Target, GrpE protein from Eubacteriales (possibly a single domain of it): MDIIGKWKVKQLNIPTLDGVIQCTPDNMPEGEIFEEFAPMANAIFEFTPEGSLDMLLSFSAEQLEDAAKHGERVRDGYFVAESKPWKEVDGKFYYLEDIEGEIMGGEIDPYFEIKVQPDGSLMYCMDMLLLERV

Starting binder, a 121-residue nanobody: QVQLVESGGGLVQAGGSLRLSCAASGRTSSIQLMGWFRQAPGKEREFVAVVYRILNIKDYAHSVKGRFTISRDNAKNTVYLQMNSLKPEDTAVYYCAVVRSVGDGNVQVYWGQGTQVTVSS

The two are predicted to dock like this:
């Protein structure tokens, strides 16, 4: 499978203390917490051949110009909100996540699997995001 | 397989401040969010604050917004609740909670034992 290219969010699996809330970018539940997830829900995730996984946000030309003036990354008409290394190992895909805690009894492996689904979609971000090709 | 250790509770005068801490240990690499709930005598358990690992997204109960601040120390896998301008209505047992991904879109929730906060007038 060639993972290179742009992917959009098909579904969010938002964890809560009362379980997991499944929603789509077009049908987000009401509530302040879900407003905080909206930028991620509407982002484009791009796997580049150079080994970066970029979270791309659509901004107006004025917003992009302002972002660039303040030293933020802008490319191809997108604001780059986040960039993480990705790699392929033995036909499986992984991204690097900053490890924030103690791992008992072994080596720390900061890479998390991106799980390819039977229909070709990707389960990303510790299963919080289901991605489909743009 | 996550253990939570809460600290920082106690007795404080109205208008005062306290800082609660909750340290997570064990299988912490898959923790997606950490947060605080509270329960006063005779009342239902109430959401207080939460912080997500992704994008450091935070949310607060309306009753504490502007007075309480949740934060985390990524290196220590510890969540803090800074409580300012405390009121007698904030008196409760405060519980730390974490949600850990266990695969296939499923989660496990872990709760601390609780720490008492008492705000006297």
């Amino acid at each position: 499978m060639d993972i290179i290219g742009k992917w959009k969010v098909k579904q969010l699996n938002i964890p809560t203390l009362d379980g997991v809330i499944q929603c789509t970018p077009d049908n987000m539940p009401e509530g302040e917490i879900f407003e905080e997830f909206a930028p991620m829900a509407n982002a484009i995730f791009e796997f580049t051949p150079e080994g970066s996984l970029d979270m791309l946000l659509s901004f107006s030309a004025e917003q992009l110009e302002d972002a660039a003036k303040h030293g933020e990354r802008v490319r191809d008409g997108y604001f780059v909100a986040e960039s993480k290394p990705w790699k392929e190992v033995d036909g499986k895909f992984y991204y690097l996540e900053d490890i924030e805690g103690e791992i008992m009894g072994g080596e720390i492996d900061p890479y998390f699997e991106i799980k390819v689904q039977p229909d070709g979609s990707l389960m990303y971000c510790m299963d919080m995001l289901l991605l489909e090709r743009v | 397989q996550v253990q939570l250790v809460e600290s920082g509770g106690g007795l404080v005068q109205a208008g005062g401040s306290l800082r609660l801490s909750c340290a997570a240990s064990g299988r912490t690499s898959s923790i997606q969010l950490m947060g605080w709930f509270r329960q006063a005598p005779g009342k239902e358990r109430e959401f207080v604050a939460v912080v997500y690992r992704i994008l450091n997204i935070k949310d607060y109960a309306h009753s504490v917004k502007g007075r309480f601040t949740i934060s985390r120390d990524n290196a220590k896998n510890t969540v803090y609740l800074q409580m300012n301008s405390l009121k007698p209505e904030d008196t409760a047992v405060y519980y730390c909670a974490v949600v850990r991904s266990v695969g296939d879109g499923n989660v496990q929730v872990y709760w601390g034992q609780g720490t008492q906060v008492t705000v006297s007038s």

Residues are numbered sequentially along each chain, not by an antibody scheme. The site combines the target's strand residues Ile14, Pro15 and Val20, an exposed loop leucine, Leu17, a helical face carrying Ile33, Phe37 and Met40, and the stretch from Cys125 to Met128. The starting binder lays CDR2 along the helical face and sets CDR1 against Pro15 and Met126, while CDR3 and the framework meet Leu17. All structures and outcomes here are a model's predictions, plausible but not checked by experiment.

Each round alters the baseline, the best design up to that point. Round 1 makes S30G and I31W in CDR1 and S101L in CDR3, and the predicted effect is to improve binding. The binder's Ser101 only grazes the target, whereas Leu101 packs against its Pro15, Val20, Asp127 and Met128. Binder positions 30 and 31 stay peripheral, and Asp104 loses a backbone hydrogen bond to target Asp127. Leucine filling a mostly nonpolar patch is the likeliest explanation, though it is not tested alone. All three changes enter the baseline.

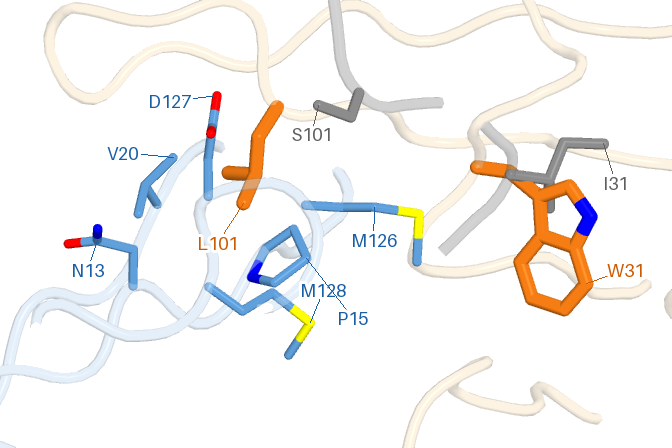
S101L and I31W near target Pro15, Val20 and Met126 to Met128, with old side chains gray, new ones orange and target residues blue. The close-ups each come from a single predicted structure, whose polar contacts are dashed; the description keeps to bonds found in a majority of the models.

In round 2, the complex bearing V99T and G105M in CDR3 is likely looser than the baseline's. Like the valine, binder Thr99 only brushes target Pro15, Thr16 and Leu17, while Met105 adds packing on target Asn13 and Val20. The contacts do not explain the loss, and neither change is kept.

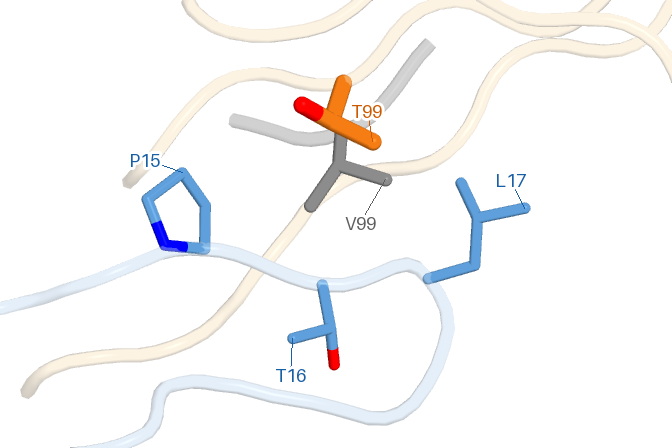
V99T beside target Pro15, Thr16 and Leu17.

Introduced together in round 3, Y52E and L101V severely compromise predicted affinity. No reliable pose emerges. In the baseline, CDR2's Tyr52 rests on target Ile14, Pro15, Ile33 and Phe37 and hydrogen bonds to the Pro15 backbone. Glutamate would bring charge into that nonpolar pocket, and valine would shorten the reach of binder position 101. Both are dropped.

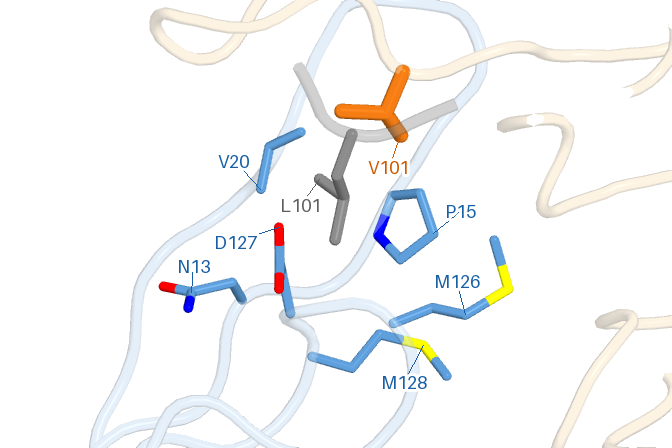
L101V with target Pro15, Val20, Asp127 and Met128.

With L55I and L101I in round 4, the interface is expected to bind about as before. In CDR2, Ile55 keeps the leucine's contacts with the target's Met40 and Met55. Binder Ile101 also retains its partners, and Gly105 gains a backbone hydrogen bond with target Val20. Both sites seem to tolerate a similarly sized aliphatic residue. The baseline stands.

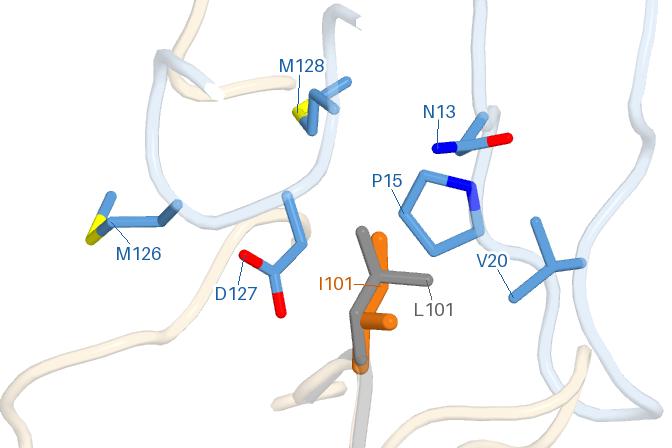
L101I with target Pro15, Val20, Asp127 and Met128.

Round 5 tries Y52M and K58R in CDR2, and modelled binding drops sharply. Binder Met52 touches target Ile33, Phe37 and Met128, but gives up Ile14, Pro15 and the hydrogen bond, which methionine has no hydroxyl to make. Binder position 58 goes from marginal contact to nothing steady, so the missing tyrosine is the more probable cause. Both are set aside.

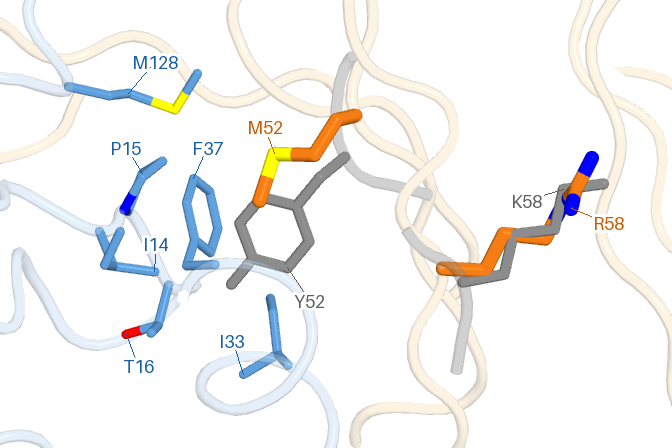
Y52M and K58R near target Ile14, Pro15, Ile33 and Phe37.

Round 6, K58Y with V107T, weakens predicted binding. Binder Tyr58 skims target Ile33, as lysine does. In CDR3, Val107 lies on target Pro15 and Gly19, while the more polar Thr107 trades Pro15 for Val20. Binder Ile54 also leaves target Met40 for Glu97. Reduced nonpolar packing may be the cost, and neither change carries forward.

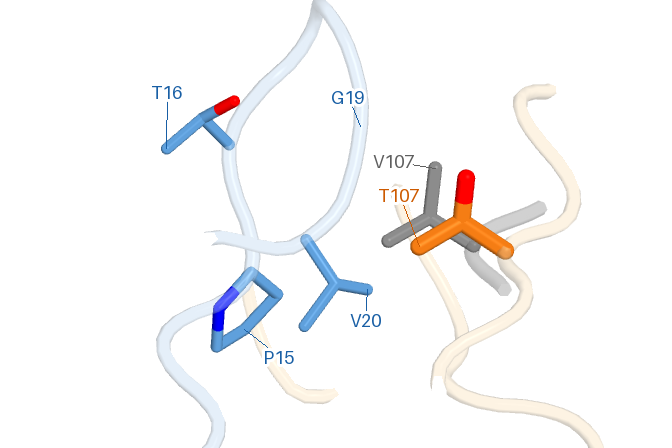
V107T among target Pro15, Gly19 and Val20.

Round 7 combines Y52L, V107E and V109L, and the expected effect is to reduce binding greatly. The model cannot place this binder with confidence. It lacks the Tyr52 ring and hydroxyl, carries a charge where Val107 meets target Pro15, and enlarges CDR3's Val109, which packs on target Leu17. The effects cannot be separated, and all three are discarded.

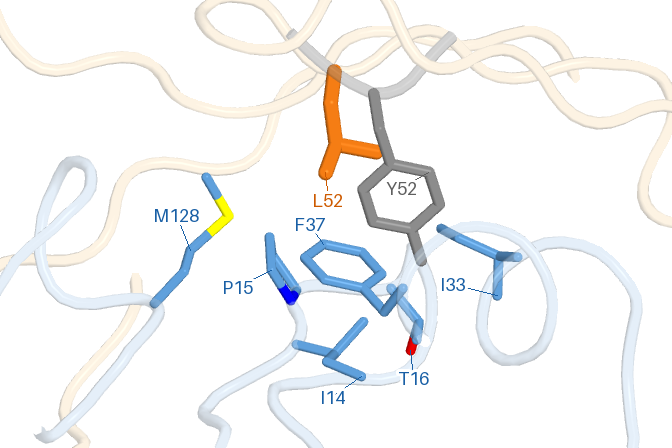
Y52L with target Ile14, Pro15, Ile33 and Phe37.

With Q32K and V109I in round 8, the complex is likely far looser, and its pose is uncertain. In the baseline, CDR1's Gln32 hydrogen bonds to the backbone of target Met126 and packs on Met126 and Met128. A long, charged lysine may fit poorly between methionines, although extra bulk against target Leu17 could also contribute. The baseline is unchanged.

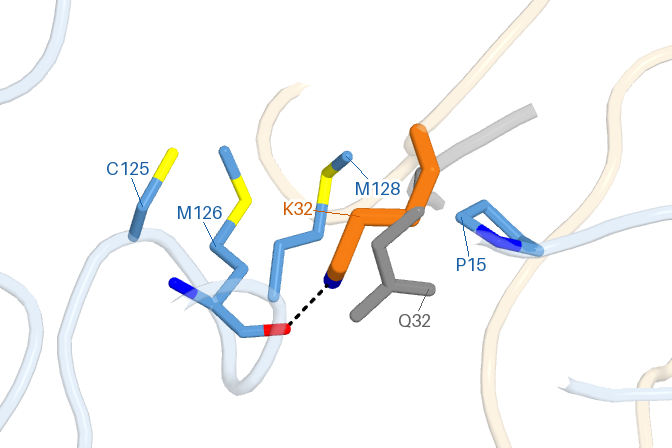
Q32K near target Pro15, Met126 and Met128.

Round 9 introduces L33M, R53G and L101Y, and predicted affinity suffers. The pose shifts. Binder Met33 reaches target Leu17, but Gly53 in CDR2 forfeits the arginine's packing on target Met126. Binder Tyr101 holds target Val20 and Asp127 while losing Pro15 and Met128, suggesting that a large ring suits this patch less well than leucine. None is retained.

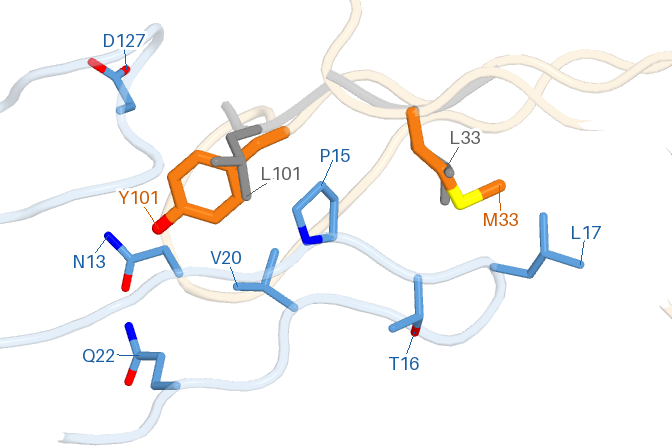
L101Y and L33M near target Pro15, Leu17, Val20 and Asp127.

For round 10's variant, Q32F with V107E, the interface is predicted to bind much worse. There is no dependable pose to inspect. Phenylalanine cannot make the side-chain hydrogen bond to target Met126, and glutamate replaces a nonpolar contact with target Pro15. Either could matter, and both are dropped.

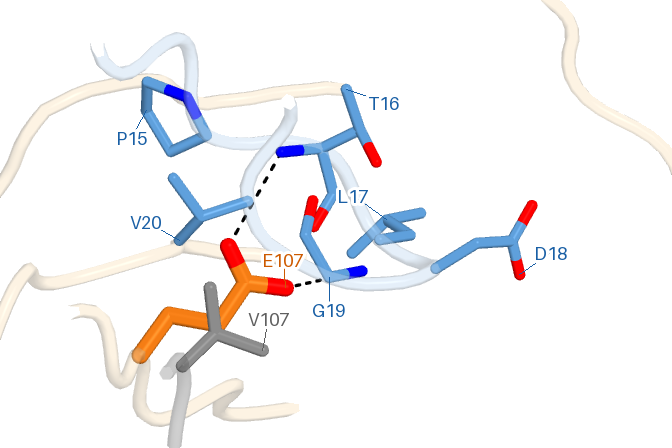
V107E near target Pro15, Gly19 and Val20.

Round 11 tries Q32N and L55M, and binding rises in the model. Binder Asn32 keeps the hydrogen bond to target Met126 and now packs on Pro15 as well as Met128. The binder's Met55 meets the target's Met40 and Met55, as leucine does. A shorter amide may sit more neatly, or the flexible methionine may pack better. The pair joins the baseline.

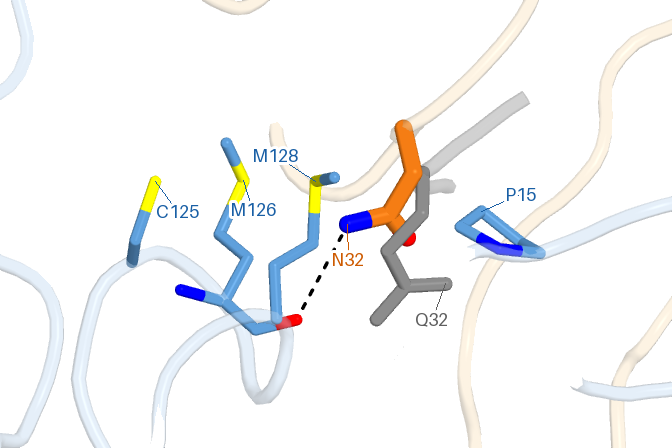
Q32N among target Pro15, Met126 and Met128.

In round 12, R53W, I54K and M55L weaken predicted binding. The pose moves, with binder Trp53 still on target Met126. Ile54 packs on target Met40, Cys125 and Met128, but Lys54 only grazes Glu97 and Cys125, and binder Leu55 keeps only Met40. A long, charged side chain probably suits this sulfur-rich pocket poorly. All three are left behind.

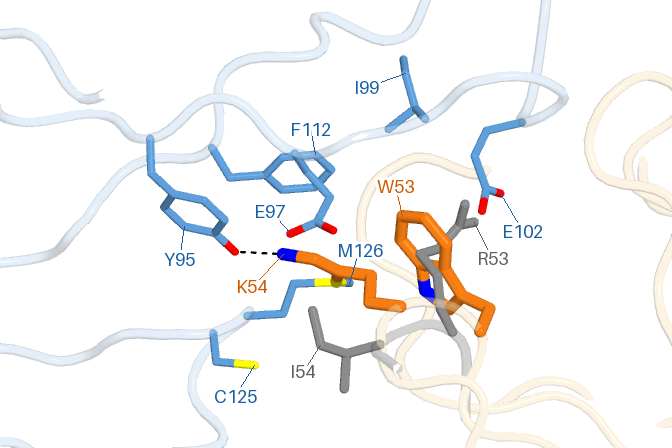
I54K and R53W near target Glu97, Cys125 and Met126, with the old binder laid onto the new pose.

Round 13 makes I54T and V109Q, whose computed effect is to improve binding. Binder Thr54, branched like isoleucine but smaller, keeps target Met40, Cys125 and Met128. Gln109 exchanges valine's packing on target Leu17 for a hydrogen bond to its backbone, while binder Val99 now packs on that leucine. Engaging both backbone and side chain may help, though neither change is isolated. Both enter the baseline.

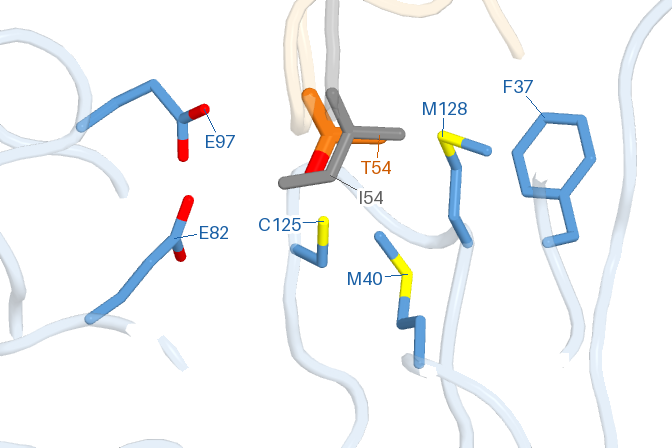
I54T with target Met40, Cys125 and Met128.

The complex bearing Y52N, R53S and G105V, in round 14, is likely much looser. No trustworthy pose is found. Asparagine is probably too small to span the Tyr52 pocket. Serine cannot reproduce Arg53, which in this baseline forms a salt bridge with target Asp98 and packs on Phe112 and Met126. Binder Gly105 has little contact to lose. None is kept.

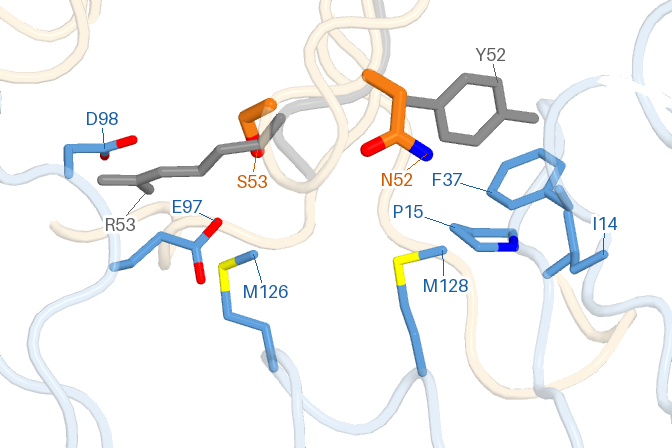
Y52N and R53S near target Pro15, Phe37, Asp98 and Met126, with the variant laid onto the earlier design's pose.

Introduced in round 15, Y52W and N106V lower predicted affinity. Binder Trp52 preserves the tyrosine's packing partners and its hydrogen bond to target Pro15, while Val106 loses a faint contact with target Val20. However, the binder's Thr54, Met55 and Val99 lose the target's Met128, Met55 and Leu17, respectively. The larger ring may unsettle the surrounding fit. The baseline stays.

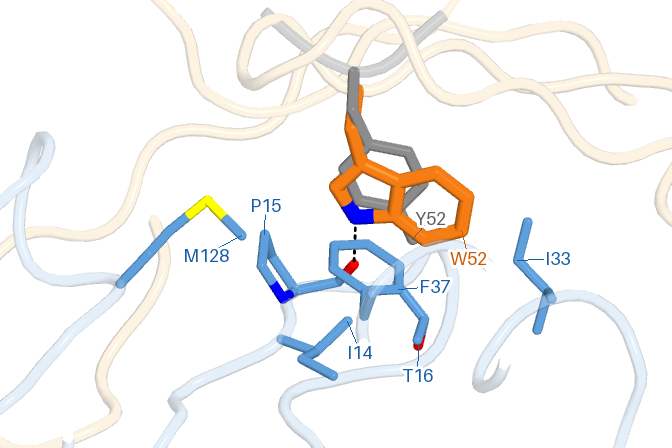
Y52W with target Ile14, Pro15, Ile33 and Phe37.

With Y52L, G105T and V107E in round 16, the interface is expected to bind far worse. Binder Leu52 retains target Pro15, Ile33 and Phe37 but loses Ile14 and the hydrogen bond, and Thr105 stays peripheral. Binder Glu107 hydrogen bonds to the target's Gly19 backbone but leaves Pro15, while Val99 and Trp111 come off target Leu17. The new polar contact apparently cannot offset these losses, and all three changes are dropped.

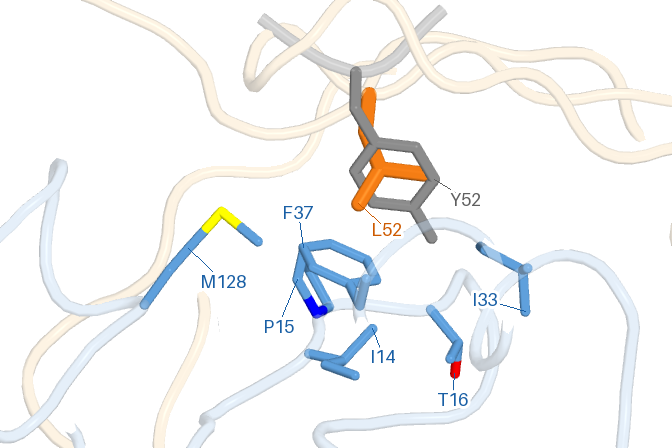
Y52L beside target Ile14, Pro15, Ile33 and Phe37.

Round 17 tries N32I and V99A, and modelled binding falls. Binder Ile32 packs on target Pro15, Met126 and Met128 but cannot make the asparagine's hydrogen bond. The smaller Ala99 hardly reaches target Leu17, and binder Trp111 loses it too, although Leu33 and Ala97 move in. Either the lost bond or the altered packing could be responsible. Neither change is kept.

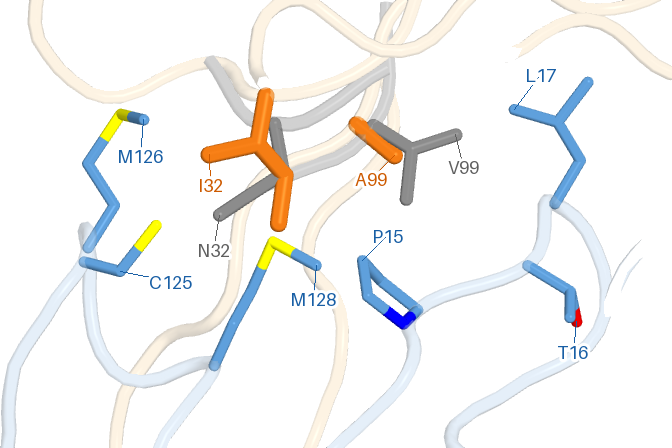
N32I and V99A near target Pro15, Leu17, Met126 and Met128.

The best design overall is the one from round 13, carrying S30G, I31W, Q32N, I54T, L55M, S101L and V109Q. It has a confidently modelled interface and is predicted to bind far better than the start.

Final binder: QVQLVESGGGLVQAGGSLRLSCAASGRTSGWNLMGWFRQAPGKEREFVAVVYRTMNIKDYAHSVKGRFTISRDNAKNTVYLQMNSLKPEDTAVYYCAVVRLVGDGNVQQYWGQGTQVTVSS

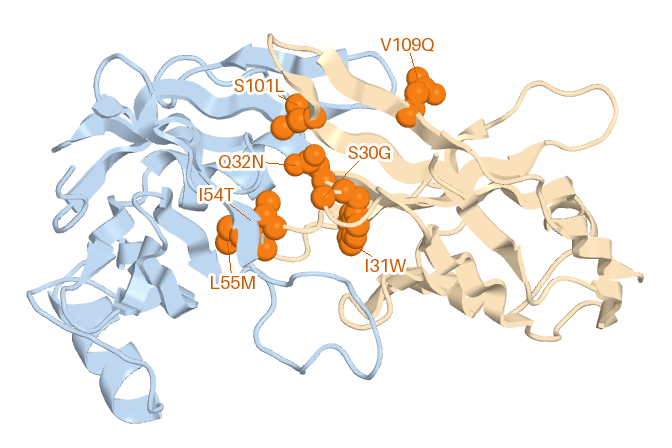
The whole final complex, with the target pale blue, the binder pale orange and side chains that differ from the start as orange spheres.

Against this target, the predictions favor nonpolar packing secured by hydrogen bonds to the target's backbone. Binder Tyr52 appears central, bridging target Ile14, Pro15, Ile33 and Phe37 while bonding to Pro15. Every variant replacing it fares worse, tryptophan least so, although each also carries other changes. Binder position 32 favors an amide that bonds to target Met126, with asparagine in the best design. Glutamine at 109 bonds to target Leu17, whose side chain is covered by the binder's Phe37, Val99 and Trp111.

Around these anchors, the model favors leucine or isoleucine at binder position 101, valine at 107, a compact uncharged residue at 54 and a nonpolar one at 55. Arginine at 53 offers both packing and a salt bridge to target Asp98. The predictions argue against charge at binder positions 32, 52, 54 and 107, large rings at 32 and 101, and trimming Arg53 or Val99, and against gaining contacts at the cost of a backbone hydrogen bond to target Pro15 or Met126.